# Side-chain swaps in a nanobody against a prophage protein

An isoleucine projected from a helix at the centre of the modelled site, flanked along that helix by alanines and leucines. It belonged to the target, a prophage protein from Enterobacteriaceae, possibly represented here by a single domain. All structures were computed, and every outcome reflects a prediction about the interface rather than a measured affinity.

Target sequence: MIKTYDVHMDPLERTSQIITLTEVINDILVSNSPSRDEKLKALLAILDLAVRDVHFLLEGGEMSGKRGATNE

Starting nanobody: QVQLQESGGGLVQAGGSLRLSCAGSGRTLSTYTLAWFRQAPGKEREFVSSINSSGSGTVYRDSVKGRFTIARDNAANAVYLQMNSLKPEDTAVYYCAAFDLSDIEFYWGQGTQVTVSS

This is the structural model for those sequences.
């Protein structure tokens, strides 16, 4: 059983944060910064999960509690 | 500001397992994307794994897929990394991180040493 938690956040606010994140990713992409590739990998992983948060909320996670039980 | 404290590092033989824990204080972790990074001597800190706030989504670095598992326990204000089938190349200081989407900032723990002997 996958342990999940109810998420209560404003989808509009989260999508605004995603827009800002994509801008940061673009700035790094065109830079010659040291560690550029590792920074991009980390931020793309964060972006992936941020989009999944919005998708989860749009599927109804915000409107009703999903099983949010902790099982050790 | 959130504070993070790792534990569970140590010396283990190749093929062995370790479980890292990271406890949060000062702030609840429940709204953060949580991650593990690692840094070997002379190398850049590299992404290992991350998990979203709901726990429904995870991302892994290719070299650890199938061997490492990230999990969070929001009630315990903690995130974990189960490391199986360890290899000498996994030797590093492992850092717990919380990512704040509002500030586009990582908040870091102090790190825990993992050493895998051949």
């Amino acid at each position: 059983m996958i342990k999940t938690y109810d998420v209560h956040m404003d989808p509009l606010e989260r999508t605004s944060q995603i827009i800002t994140l994509t801008e940061v990713i673009n700035d790094i992409l065109v830079s010659n910064s040291p560690s550029r590739d590792e920074k991009l990998k980390a931020l793309l992983a964060i972006l992936d999960l941020a989009v999944r948060d919005v998708h989860f909320l749009l599927e109804g996670g915000e409107m009703s509690g999903k099983r949010g039980a902790t099982n050790e | 500001q959130v504070q993070l404290q790792e534990s569970g590092g140590g010396l283990v033989q190749a093929g062995g397992s370790l479980r890292l824990s990271c406890a949060g204080s000062g702030r609840t972790l429940s709204t953060y994307t949580l991650a593990w990074f690692r840094q070997a001597p002379g190398k850049e800190r590299e992404f290992v794994s991350s998990i979203n706030s709901s726990g429904s989504g995870t991302v892994y670095r290719d070299s650890v897929k199938g061997r490492f598992t990230i999990a969070r326990d929001n009630a315990a204000n903690a995130v974990y990394l189960q490391m199986n089938s360890l290899k000498p190349e996994d030797t590093a200081v492992y850092y717990c991180a919380a990512f704040d989407l509002s500030d586009i900032e990582f908040y870091w723990g102090q790190g825990t040493q993992v050493t895998v002997s051949s």

Nanobody residues are numbered sequentially rather than by an antibody scheme. Each round altered the running best, initially the starting design, and only improvements were carried forward.

## 1. Positions 58 and 101

The first round swapped threonine 58 to asparagine in CDR2 and leucine 101 to asparagine in CDR3. Thr58 had grazed the target's Leu49 and Arg52, while Leu101 lay against its Arg14, Gln17 and Ala50. The pair was a large predicted regression. No reliable pose emerged; losing leucine's nonpolar surface was a plausible cause, but the swaps were not separated.

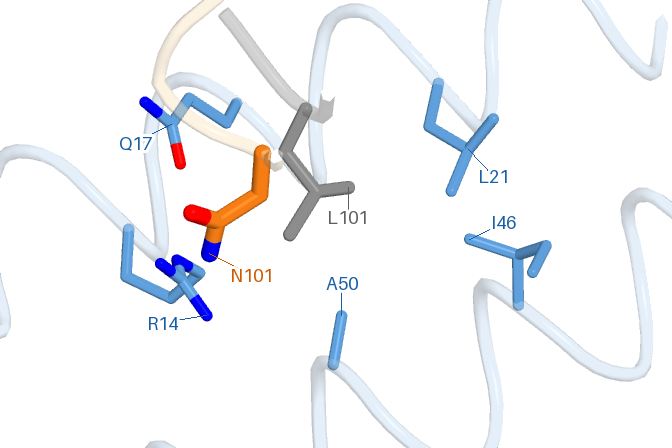
Leucine 101 to asparagine, overlaid on the earlier pose near target Arg14, Gln17 and Ala50, with the old side chain gray, the new one orange and target residues blue. Each close-up shows one of several predicted models, with close polar atoms joined by dashes; the text follows the consensus of the predictions, so the two can differ.

## 2. Position 56

Serine 56 to histidine replaced a CDR2 residue that only brushed the target's Thr4. The variant gained predicted affinity and became the running best. His56 rested against both Thr4 and Phe56 of the target, suggesting that its ring bridged a gap too wide for serine.

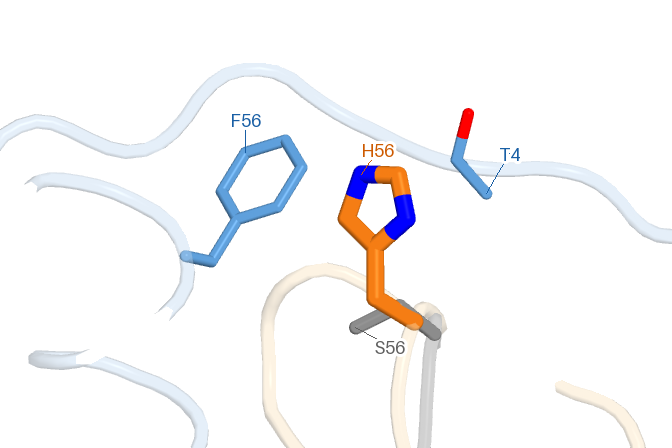
Serine 56 to histidine, beside target Thr4 and Phe56.

## 3. Position 104

Isoleucine 104 to glycine removed a CDR3 side chain that sat on the target's Thr20 and Leu21. With glycine introduced, predicted affinity fell sharply. The binder could not be placed confidently, probably because glycine gave up hydrophobic contact and loosened the loop.

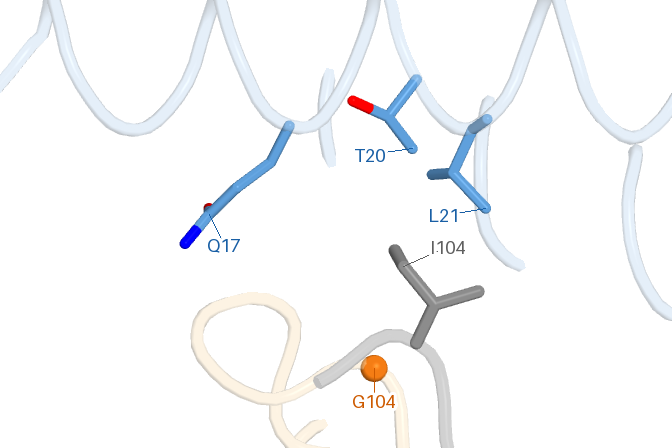
Isoleucine 104 to glycine, overlaid on the earlier pose near target Thr20 and Leu21.

## 4. Position 33

Threonine 33 to serine trimmed a CDR1 residue touching the target's central isoleucine, Ile46. The prediction was a steep regression, with no dependable pose. Serine keeps the hydroxyl but lacks the methyl group, which may have been needed against Ile46.

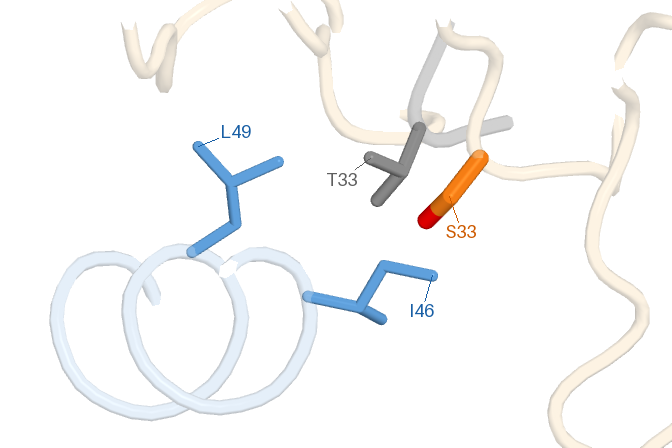
Threonine 33 to serine, near target Ile46 and Leu49.

## 5. Positions 56 and 104

Histidine 56 to serine was paired with isoleucine 104 to leucine. His56 had contacted the target's Thr4 and Phe56, and Ile104 its Thr20 and Leu21. The variant showed a large predicted affinity loss, and its placement was uncertain. Because Ser56 merely restored the starting residue, suspicion fell on Leu104, whose different branching may have fitted the helix poorly.

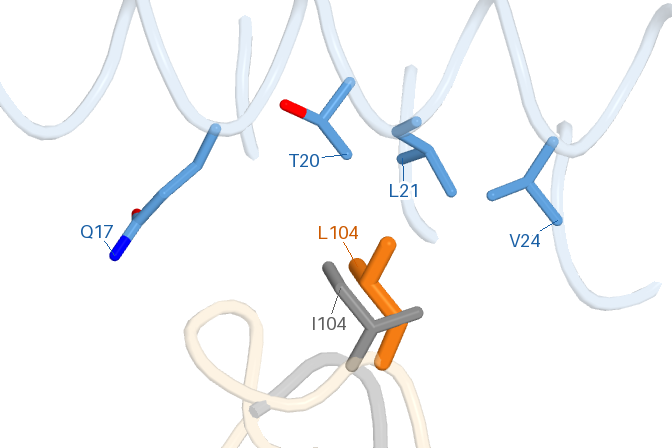
Isoleucine 104 to leucine, near target Thr20, Leu21 and Val24.

## 6. Position 50

Serine 50 to glutamate altered a CDR2 residue in faint contact with the target's Ala45 and Leu49. With glutamate present, predicted affinity dropped steeply. No convincing complex formed, perhaps because a longer, charged side chain was forced against a nonpolar surface.

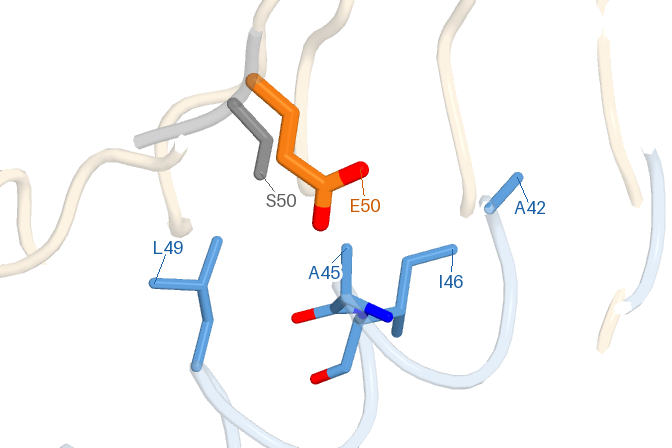
Serine 50 to glutamate, near target Ala45, Ile46 and Leu49.

## 7. Positions 56 and 102

Histidine 56 to serine was combined with serine 102 to glycine in CDR3. His56 had leaned on the target's Thr4 and Phe56, and Ser102 had hydrogen-bonded to its Gln17. The prediction was essentially unchanged, so the running best kept His56 and Ser102. The new residues only skimmed Thr4 and Gln17, respectively. The hydrogen bond thus seemed dispensable, and Gly102 may have offset the loss of histidine, although the contacts did not show how.

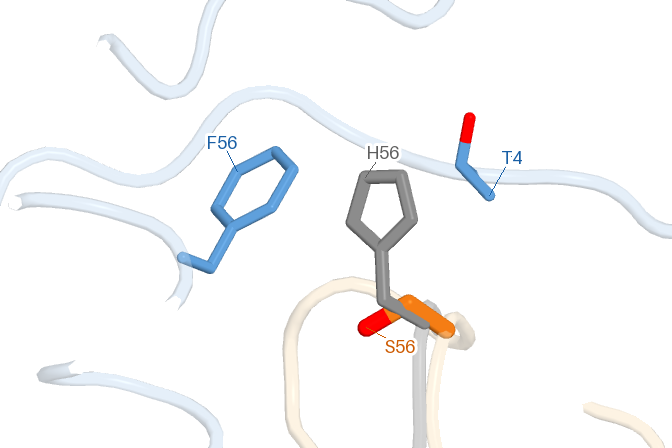
Histidine 56 to serine, beside target Thr4 and Phe56.

## 8. Position 51

Isoleucine 51 to leucine changed a CDR2 residue with marginal contact to the target's Leu49. The variant suffered a large predicted affinity loss and lacked a trustworthy pose. So slight a contact did not explain this; Ile51 may instead have supported the loop's shape.

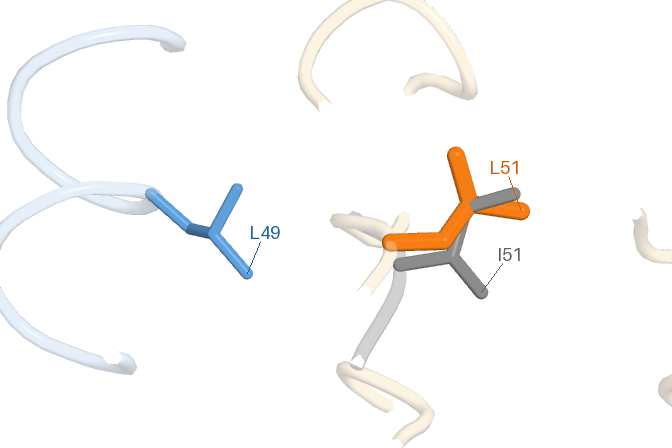
Isoleucine 51 to leucine, near target Leu49.

## 9. Positions 101 and 104

This round swapped leucine 101 to phenylalanine and isoleucine 104 to histidine. Leu101 had met the target's Arg14 and Gln17, and Ile104 its Thr20 and Leu21. With both rings introduced, predicted affinity fell far and the pose became unreliable. Ile104 had tolerated neither earlier replacement, so His104 might have been responsible, leaving phenylalanine's effect unknown.

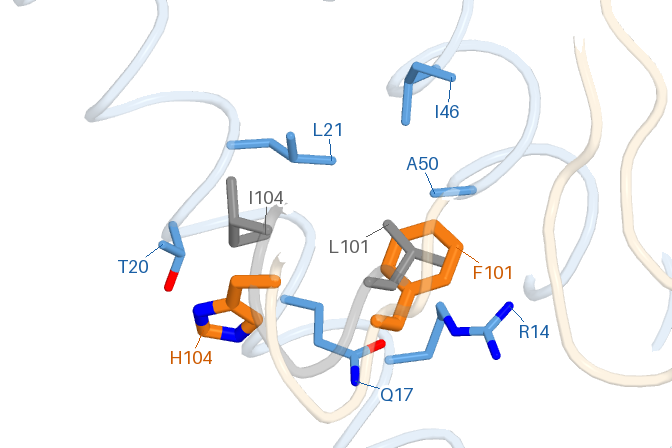
Leucine 101 to phenylalanine and isoleucine 104 to histidine, overlaid on the earlier pose near target Arg14, Gln17, Thr20 and Leu21.

## 10. Positions 33 and 106

Threonine 33 to valine and, in CDR3, phenylalanine 106 to proline replaced two residues bearing on the target's Ile46. Together they were a major predicted regression, without a credible pose. Valine lacks threonine's hydroxyl, while proline removes an aromatic face and constrains the backbone; either could have been responsible.

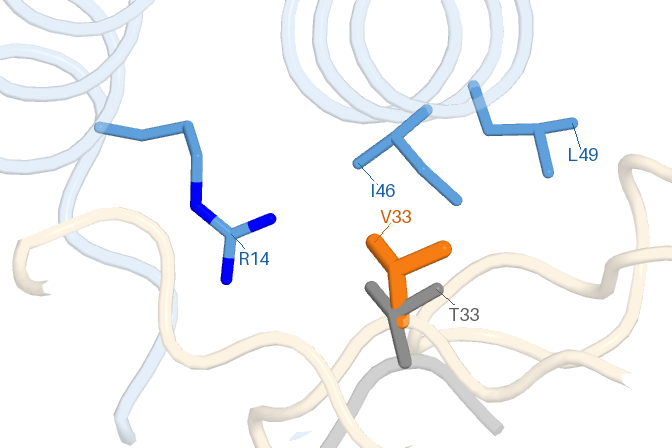
Threonine 33 to valine, near target Ile46 and Leu49.

## 11. Position 101

Leucine 101 to proline replaced the side chain lying along the target's Arg14 and Gln17. The variant lost much of its predicted affinity, and no pose was well supported. Proline probably fell short of those residues and may have bent CDR3.

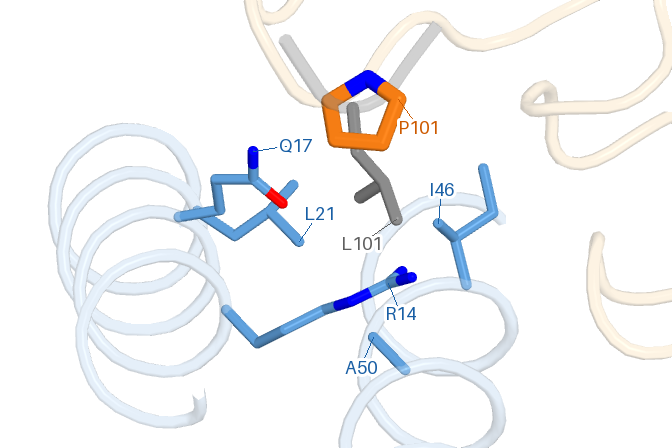
Leucine 101 to proline, near target Arg14 and Gln17.

## 12. Positions 101 and 102

Leucine 101 to tyrosine came with serine 102 to glycine. Leu101 had touched the target's Arg14 and Gln17, and Ser102 had hydrogen-bonded to Gln17. With the pair introduced, predicted affinity rose, and both entered the running best. Tyr101 kept leucine's contacts, reached the target's Ile46 and Ala50, and hydrogen-bonded to the Ile46 backbone, while Gly102 only grazed Gln17. The ring plausibly spanned the two helices, perhaps helped by glycine's flexibility, but neither swap could be credited alone.

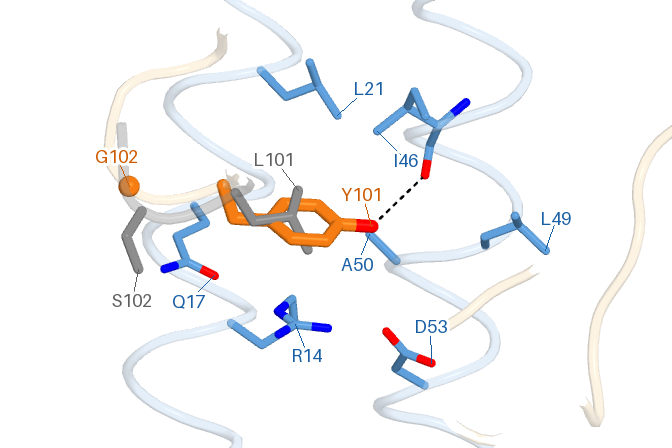
Leucine 101 to tyrosine and serine 102 to glycine, near target Arg14, Gln17, Ile46 and Ala50.

## 13. Positions 101 and 102

Tyrosine 101 to glutamate accompanied glycine 102 to asparagine. Tyr101 had stretched from the target's Arg14 and Gln17 to its Ile46 and Ala50, and Gly102 had brushed Gln17. The result was a severe predicted regression, with no secure pose. Any attraction between glutamate and Arg14 apparently failed to offset the loss of the ring, the loss of glycine, or both.

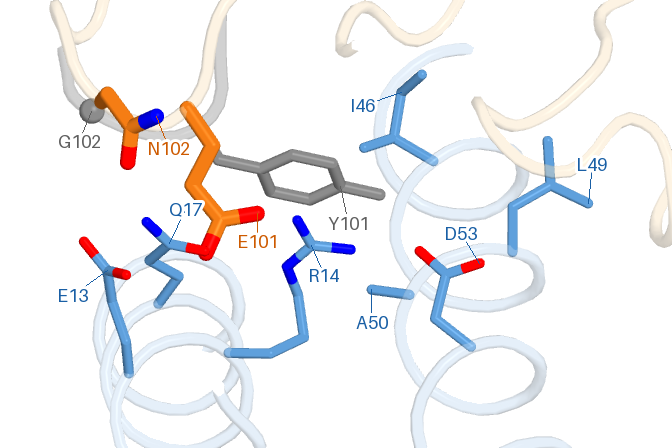
Tyrosine 101 to glutamate and glycine 102 to asparagine, overlaid on the earlier pose near target Arg14, Gln17 and Ile46.

## 14. Position 53

Serine 53 to isoleucine enlarged a CDR2 residue that scarcely reached the target's Tyr5. The variant gained predicted affinity and became the running best. The backbones of binder Ile53 and Ser54 now hydrogen-bonded to the target's Asp53, which binder Asn52 also contacted, and the backbone of binder Phe47 bonded to target Glu38. Binder Tyr101 lost its hydrogen bond to Ile46, and binder Val59 lost contact with target Asp48. Isoleucine probably helped by reseating the loop, since its new bond came from the backbone.

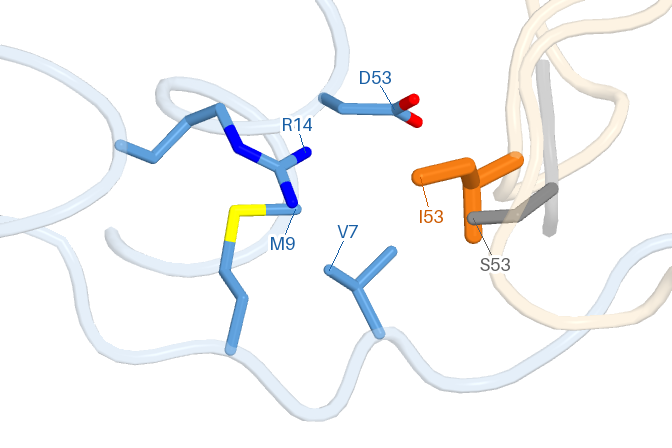
Serine 53 to isoleucine, near target Val7, Met9 and Asp53.

## 15. Position 50

Serine 50 to glutamine lengthened a residue that lightly touched the target's Ile46 and Leu49. With glutamine in place, predicted affinity fell heavily. Yet Gln50 contacted the target's Ala45 and Ile46 and hydrogen-bonded to the backbone of its Ala42 and Ile46. These added contacts did not explain the loss. Since glutamate had also fared poorly, the space may have been too tight for a long polar side chain.

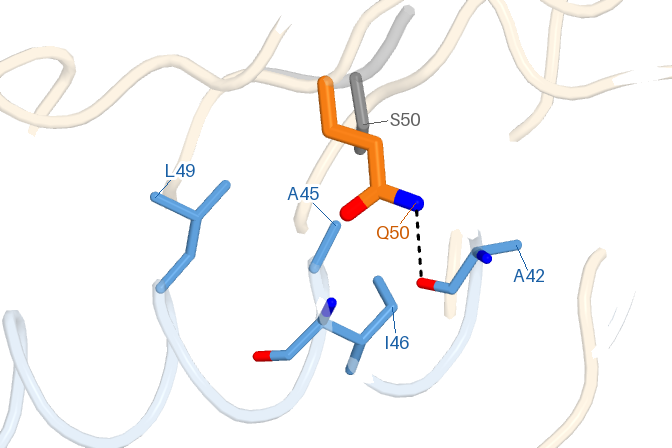
Serine 50 to glutamine, near target Ala42, Ala45 and Ile46.

## 16. Positions 52 and 55

Asparagine 52 to serine was joined by glycine 55 to proline, both in CDR2. Asn52 had touched and hydrogen-bonded to the target's Asp53 and Leu49, the latter through the target backbone; Gly55 had skirted its Ile2, Lys3 and Thr4. The pair was a large predicted regression. Ser52 kept only nonbonded contact with Leu49, and Pro55 met target Phe56. Binder Ile53 lost its bond to Asp53, Ser54 its backbone pairing with target Tyr5, and His56 its contact with target Thr4. The shorter side chain, the stiffer turn or both had probably displaced the loop.

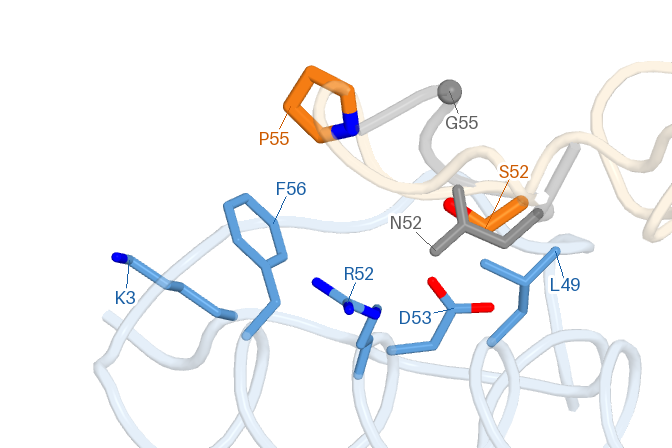
Asparagine 52 to serine and glycine 55 to proline, near target Leu49, Asp53 and Phe56.

## 17. Positions 53 and 101

This round swapped isoleucine 53 to phenylalanine and tyrosine 101 to glutamine. The Ile53 backbone had bonded to the target's Asp53, and Tyr101 had contacted its Arg14, Gln17, Ile46 and Ala50. The variant showed a large predicted affinity loss and could not be positioned reliably. Glutamine resembled the other non-aromatic polar residues in poorly faring variants at 101, but Phe53 might also have crowded CDR2.

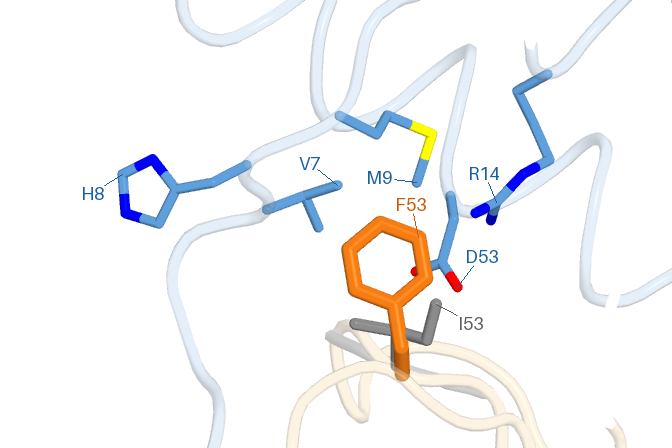
Isoleucine 53 to phenylalanine, overlaid on the earlier pose near target Val7, Met9 and Asp53.

## The final design and the target's preferences

The best design came from round 14 and carried Ile53, His56, Tyr101 and Gly102. Its interface was modelled confidently, and it was predicted to bind far better than the start.

Final nanobody: QVQLQESGGGLVQAGGSLRLSCAGSGRTLSTYTLAWFRQAPGKEREFVSSINISGHGTVYRDSVKGRFTIARDNAANAVYLQMNSLKPEDTAVYYCAAFDYGDIEFYWGQGTQVTVSS

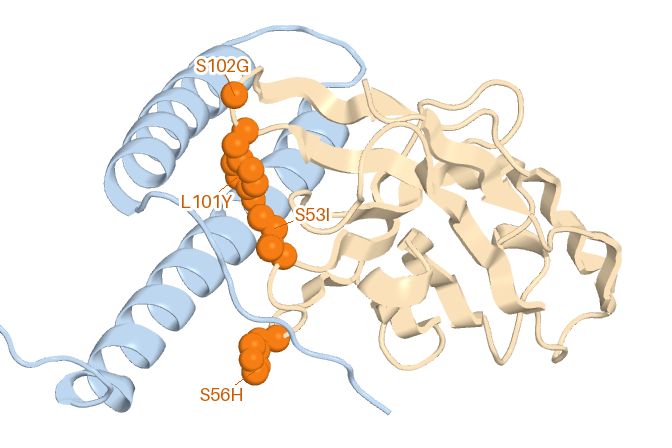
The final complex, with the target pale blue, the binder pale orange and side chains that differ from the start as orange spheres.

The predictions favored close nonpolar cover of the target's Ile46, supplied by binder Thr33, Phe99, Tyr101 and Phe106. In CDR3 they favored tyrosine at 101, paired with glycine at 102, and specifically isoleucine at 104, which finally lay against target Leu21 and Val24.

In CDR2 they favored a loop that hydrogen-bonded to the target's Asp53 and Tyr5, with asparagine at 52, isoleucine at 53, serine at 54, and histidine at 56 against target Thr4 and Phe56. Framework contacts were present but untested: binder Phe37 and Phe47 covered target Ala42, Arg72 and Asn74 held target Tyr5, and Arg61 and Asp73 formed salt bridges with target Glu38 and Lys3, respectively.

The predictions disfavored lengthening the binder's Ser50, trimming Thr33, exchanging Ile51 or Ile104 even for leucine, and placing proline at 101. Less certainly, because these swaps came in pairs, they argued against asparagine, glutamate or glutamine at 101 and proline at 55 or 106.